Interviewer: The target is a RepB plasmid partition domain-containing protein from Hyphomicrobiales: MKPIFQMSADARLLLGRLEKASVGELLAYDELSAVISRPVGGAFGPLRTALRRMLRDHDAVFACVTGKGVKRLSDAEIVDEGVQAMDKVRRRAQRSVERQMKADFSKLDRERQARFSAQVSVMGTIAFMARGSSVEKLAKATTPDRKELPVAETLKLFAK

The starting design is an 85-residue minibinder: MSKEEILQELLKEIEKGNIDEEEYLKYLVKLYGSPEEMIVNLKIMIEILRELLEESDMSEREIELIEMAIEYLEEMLEAVKEALQ

Modelled complex:
């Protein structure tokens, strides 16, 4: 079943409007709803798809202003919000791990050991992805580009 | 190295803020040891991230970061599955 995995007509229309947004401009949810003649909120899938495409293809970051709409961020705001978002997510995951650290890992059953290891691994994913999205783009402007391993090549590490 | 020791090392590197994608992937390989175990644990990691998304006090940037992490892990999961076929 594939009807929702390609960029929908709604997402394309929203992308068109997002592409025209100036830095600092707030696009109200009512305005976005008018673009597609259908209610748009912060959790609306096609809006999230269009926002991700703006980040990927145009290096444009939008922040949701709760209850109001989405705002295109300045470079300074991108850095500040990225740092705060990473810190908040990291602290939430860290509090969960800290509670679990009070248990003796070797005495946990297999399921709980797997969940604990997955929690730590998730913290790792979040940590490097925050670096790769905001800081790496700024570093590219000022330092040589680093090669990233393609996901498909990750499997070669198992072969040693 | 025991799994517990590998986890403690990974936590230390995360807290330092120095972990990059290459280093992270090496830790995952050490932790899980095989593509079959990687698949099992990637599914658990994705579940954890989806549970995190259900929390009501997240900013849109936090949500975006978590959604990007889910997408990354789902791509890895599919690549590992294809390699085992």

How does it sit?

Designer: Its four helices meet a largely helical surface. Binder L7, Y24, M45 and I48 gather around the target helix running from R115 to R131, while helix 4 reaches target A85, V89 and M129. Every structure here is computed, and each change in binding reflects a model's assessment of the interface, not a measurement.

Interviewer: The first round tries L7F. Is it favourable or unfavourable for binding?

Designer: Unfavourable, as predicted. The leucine in helix 1 rests against target F105, F116, S117 and V120. Phenylalanine keeps those and adds M101, but binder L11 loses target V120 and M123, so the ring may disturb its neighbour's fit.

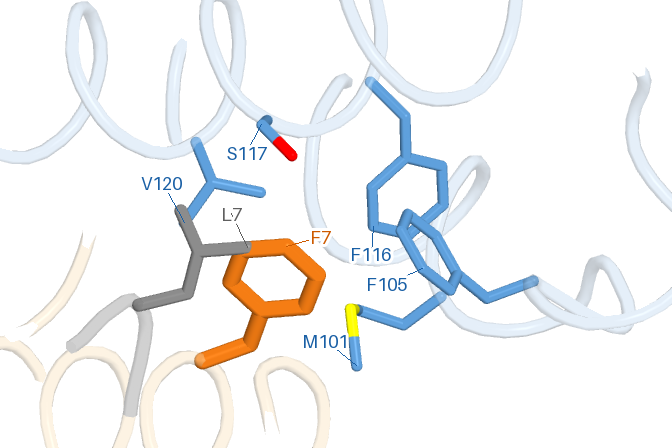
L7F beside target M101, F105, F116 and V120, with the old side chain gray, the new one orange and target residues blue. These views use one predicted model apiece and draw its polar contacts as dashes; the text follows the consensus of the predictions, so the two can differ.

Interviewer: What's the likely effect of E60I?

Designer: Likely no real change in binding. This helix 4 glutamate has no lasting contact, and isoleucine only grazes target R52 and L55. We keep the starting design.

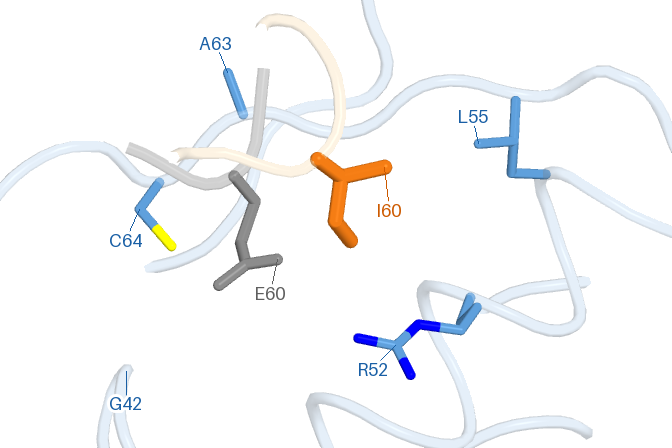
E60I with target R52 and L55.

Interviewer: Does A83V improve recognition of the target?

Designer: No, predicted recognition is unaffected. Near the end of helix 4, alanine and valine both touch target L155, so the extra bulk finds no new partner.

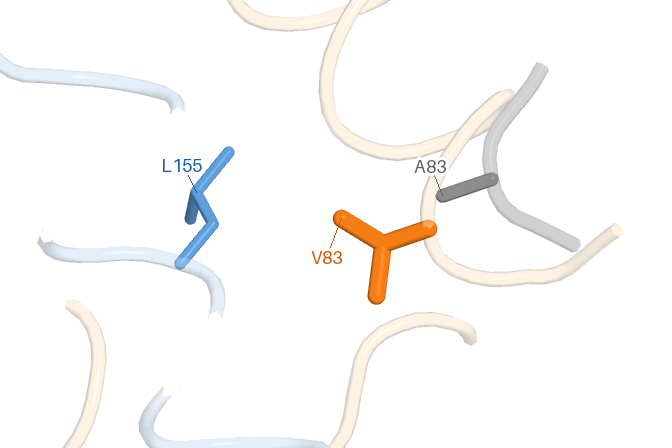
E60's helix-mate substitution A83V beside target L155, with the old binder laid onto the new pose.

Interviewer: Is L65F favourable or unfavourable?

Designer: Favourable in the model. The leucine in helix 4 meets target M86, I126 and M129. Phenylalanine keeps all three and reaches V89 and A130 too, probably filling this hydrophobic pocket more completely. This becomes the best design so far.

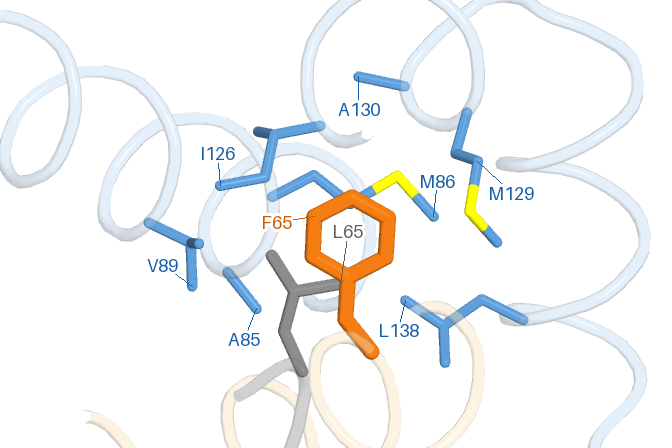
L65F among target M86, V89, I126, M129 and A130.

Interviewer: What should we expect from S59I?

Designer: Likely no real change. The serine, in the loop before helix 4, only brushes target R48, E81 and A85, and isoleucine finds no consistent partner. We leave it out.

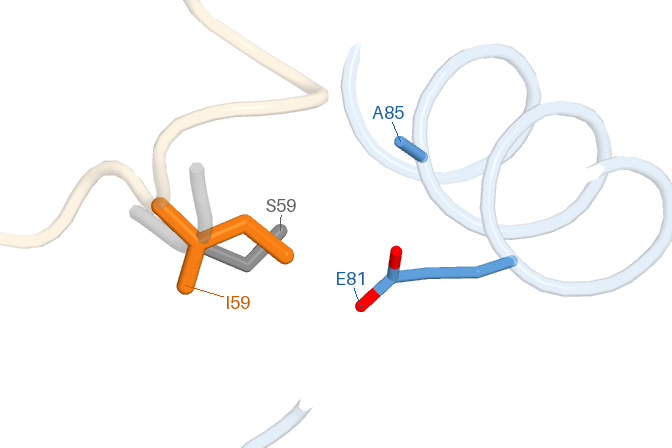
S59I with target E81 and A85.

Interviewer: Do I14L and E60I together improve recognition?

Designer: No, predicted recognition worsens greatly. Binder I14, in helix 1, lies against target M123, G124 and A127, while binder E60 skims target R48 and R52. The variant cannot be placed reliably, so its contacts are unknown. E60I was harmless earlier, which casts suspicion on I14L, but that was before L65F, and I14L has no separate test.

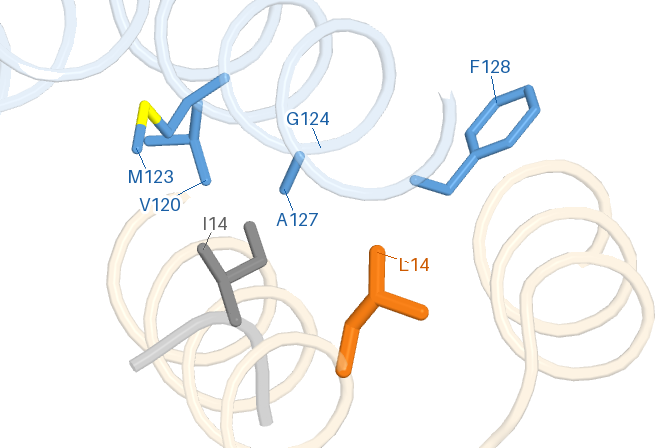
I14L near target M123, G124 and A127, with the variant laid onto the earlier design's pose.

Interviewer: Is E36D favourable or unfavourable?

Designer: Neither; the prediction looks neutral. Both acids at this helix 3 position lack a stable target contact, so shortening the side chain seems immaterial.

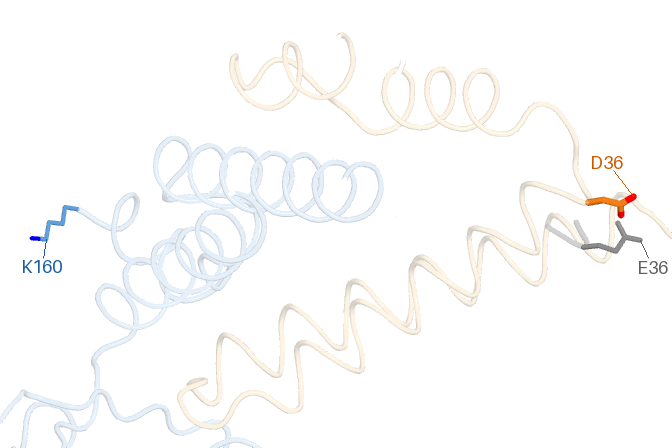
E36D with target K160.

Interviewer: What's the likely effect of L7K?

Designer: Likely a loss in binding. Lysine hydrogen-bonds to target S117 and still touches V120, but gives up the leucine's contacts with F105 and F116. Binder K3 and L10 lose contacts too. A charge seems poorly suited to this oily patch, and leucine stays.

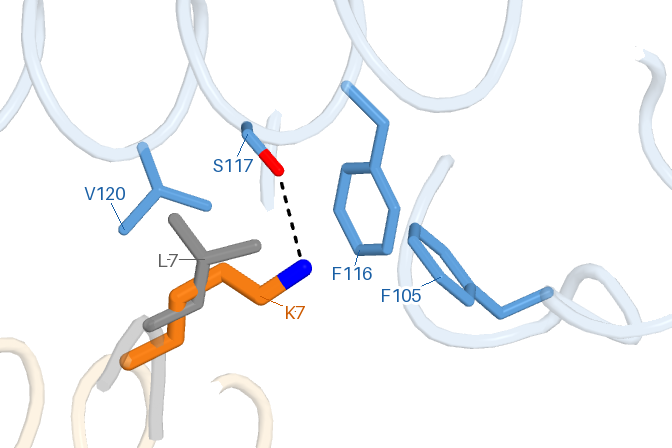
L7K with target F105, F116, S117 and V120.

Interviewer: Does E67Q improve recognition?

Designer: No, it is predicted to be unaffected. The helix 4 glutamate's salt bridge to target R52 becomes a hydrogen bond, so a neutral polar partner appears sufficient. We keep glutamate.

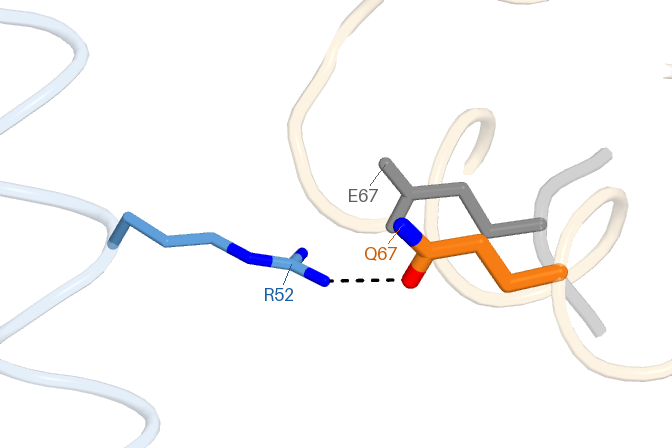
E67Q beside target R52.

Interviewer: Would R61Y be favourable or unfavourable?

Designer: Unfavourable, by the prediction. This helix 4 arginine touches target V61, forms a salt bridge with E81 and hydrogen-bonds to the backbone of I78. Tyrosine touches target V61, E81 and A85 but makes neither polar link, and its rigid ring apparently offers too little in return.

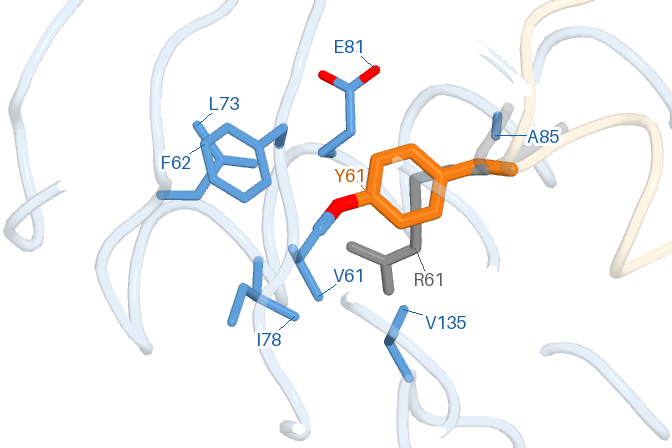
R61Y with target V61, I78, E81 and A85.

Interviewer: What is I48D likely to do?

Designer: Likely weaken binding. The isoleucine in helix 3 nestles against target R115, A118, Q119 and V122. Aspartate hardly reaches the last three and forms no salt bridge with R115. It probably removes useful nonpolar surface while leaving a charge unpaired.

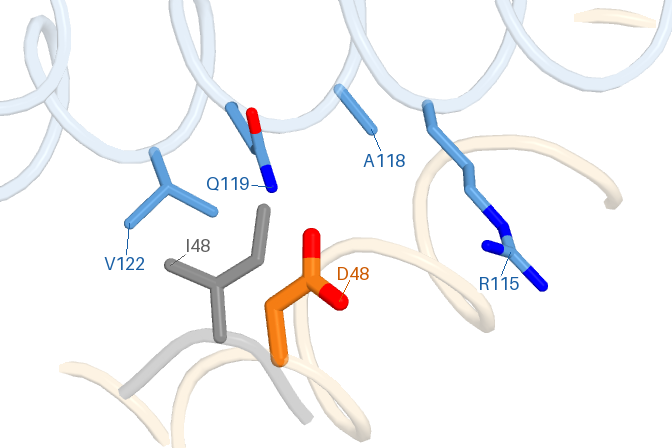
I48D with target R115, A118, Q119 and V122.

Interviewer: Do R61L and M68Q together improve recognition?

Designer: Yes, predicted recognition improves. Leucine gives up the arginine's polar links, but keeps target V61 and E81 and adds the hydrophobic L55 and L138. Further along helix 4, methionine lay against target M129 and L138, which glutamine only brushes. The leucine's fit is a plausible explanation, though neither substitution is tested alone. Both join L65F in the best design so far.

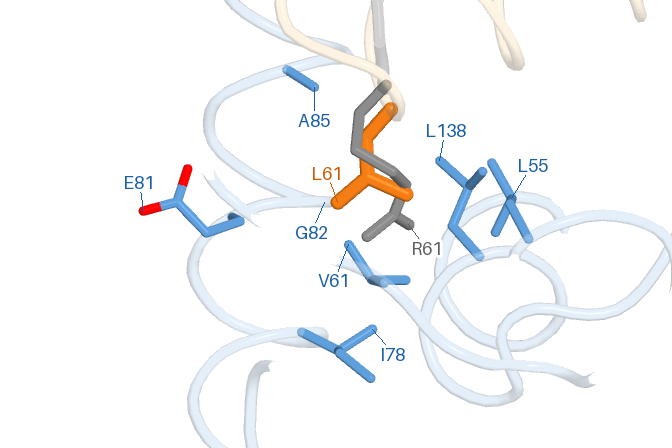
R61L among target L55, V61, E81 and L138.

Interviewer: Is E55H favourable or unfavourable?

Designer: Neither; it looks neutral in the model. The loop glutamate forms a salt bridge with target R92, which histidine scarcely touches. That bridge seems dispensable, but we gain no reason to change it.

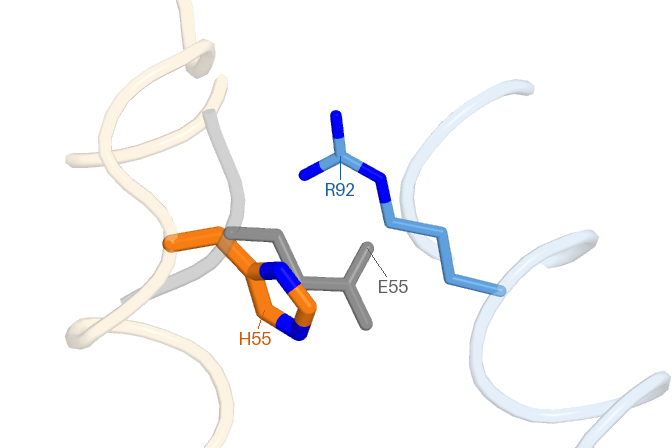
E55H beside target R92.

Interviewer: What's the likely effect of E60K?

Designer: Likely a large loss in binding. In the best design so far, binder E60 now lies against target R48, L51 and R52, with a salt bridge to R48. Lysine merely grazes target L55, and binder M58 and L61 lose contacts as well. Repulsion from the two arginines is a reasonable inference.

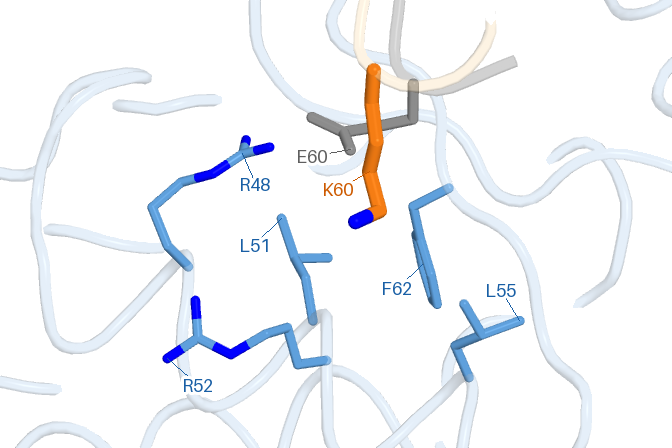
E60K with target R48, L51, R52 and L55.

Interviewer: Does L61Y improve recognition?

Designer: No, predicted recognition worsens sharply. Tyrosine loses the leucine's contacts with target L55, V61 and L138, lying instead against E81, G82, A85 and S134. Having now fared worse than both arginine and leucine, the ring seems the wrong shape for this site.

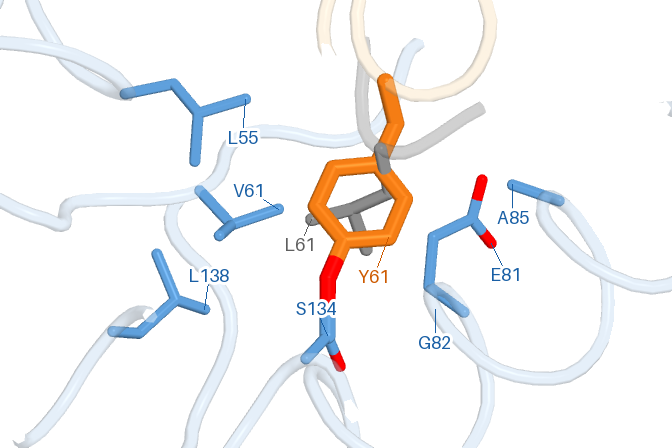
L61Y with target L55, V61, E81, A85 and L138.

Interviewer: Is E75D favourable or unfavourable?

Designer: Neither, the model suggests. This helix 4 glutamate only skims target R146 and K147, so little is lost when the shorter aspartate falls out of reach.

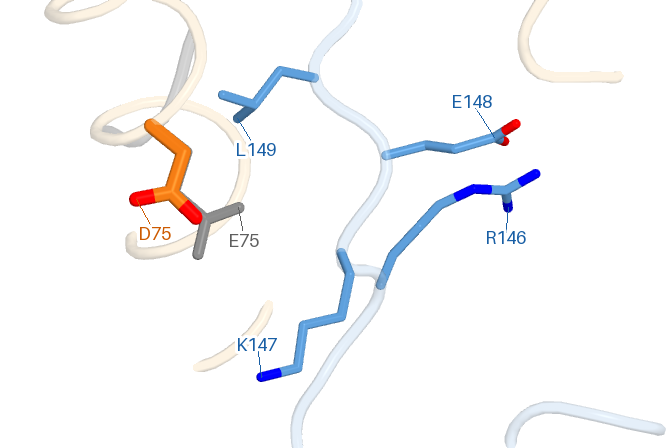
E75D with target R146 and K147.

Interviewer: What's the likely effect of E60I on the best design so far?

Designer: Likely a gain in binding. Isoleucine gives up the salt bridge to target R48 but stays against L51 and R52, where it may suit the leucine and the arginine's nonpolar stem. When it was neutral, position 60 hardly met the target, so the intervening substitutions may have brought it into play. We carry it forward.

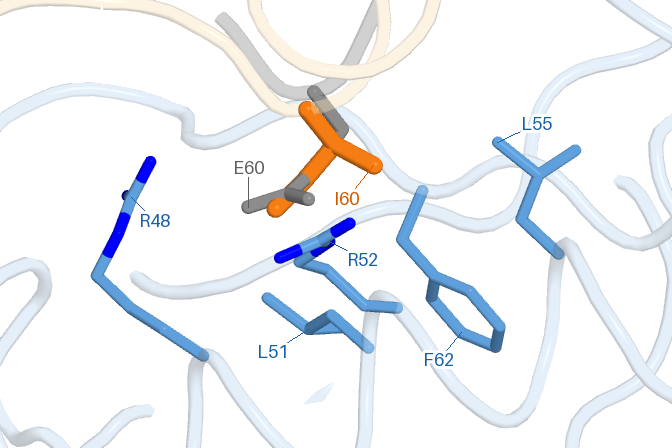
E60I with target R48, L51 and R52.

Interviewer: Does L10M improve recognition?

Designer: No, predicted recognition is unaffected. Either hydrophobic side chain in helix 1 touches target V120, and we keep leucine.

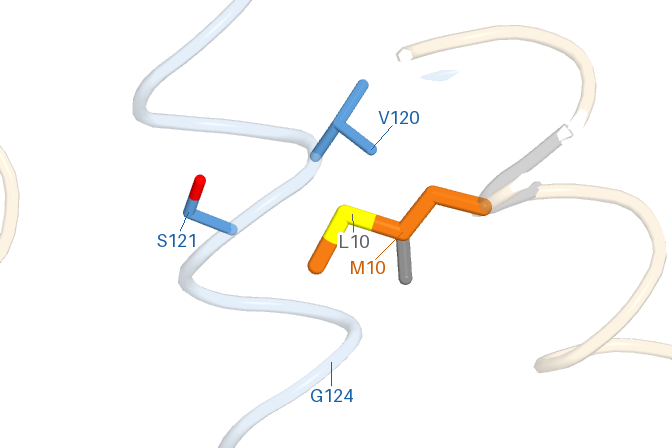
L10M beside target V120.

Interviewer: Which design comes out best overall?

Designer: The one carrying E60I, L61 in place of arginine, L65F and M68Q, all in helix 4. It is predicted to bind far better than the start, with a confidently modelled interface. Its sequence is: MSKEEILQELLKEIEKGNIDEEEYLKYLVKLYGSPEEMIVNLKIMIEILRELLEESDMSILEIEFIEQAIEYLEEMLEAVKEALQ

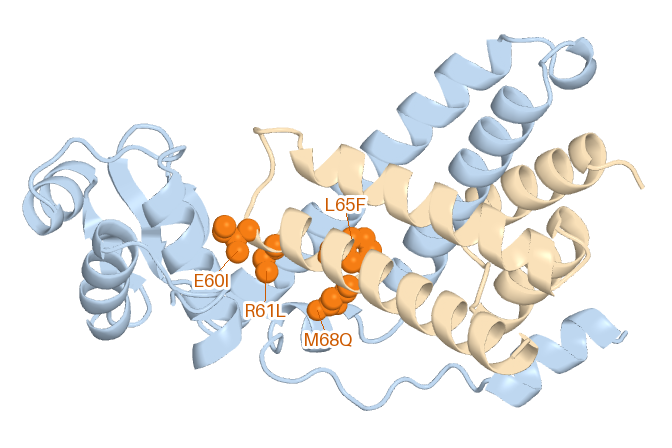
The whole final complex, with the target pale blue, the binder pale orange and side chains that differ from the start as orange spheres.

Interviewer: What does this target want from a binder?

Designer: The predictions favour nonpolar side chains of the right shape. In helix 4, that means phenylalanine at 65 for the pocket around target M86, I126 and M129, leucine at 61 against target V61 and L138, and, with those in place, isoleucine at 60 against target L51 and R52. Glutamine at 68 reaches the backbone of target K137 in the final model, though its own contribution is unknown.

Elsewhere they favour keeping binder L7 against target F105 and F116, and binder I48 against target A118 and V122. Keeping binder I14 is prudent. Binder Y24 hydrogen-bonds to target S121 and T125 in both the starting and final models, but is untested.

They disfavour lysine at binder positions 7 and 60, aspartate at 48, and aromatic rings at 7 and 61. The salt bridges from binder E55 and E67 look individually replaceable, and the substitutions tried at 10, 36, 59, 75 and 83 make little predicted difference.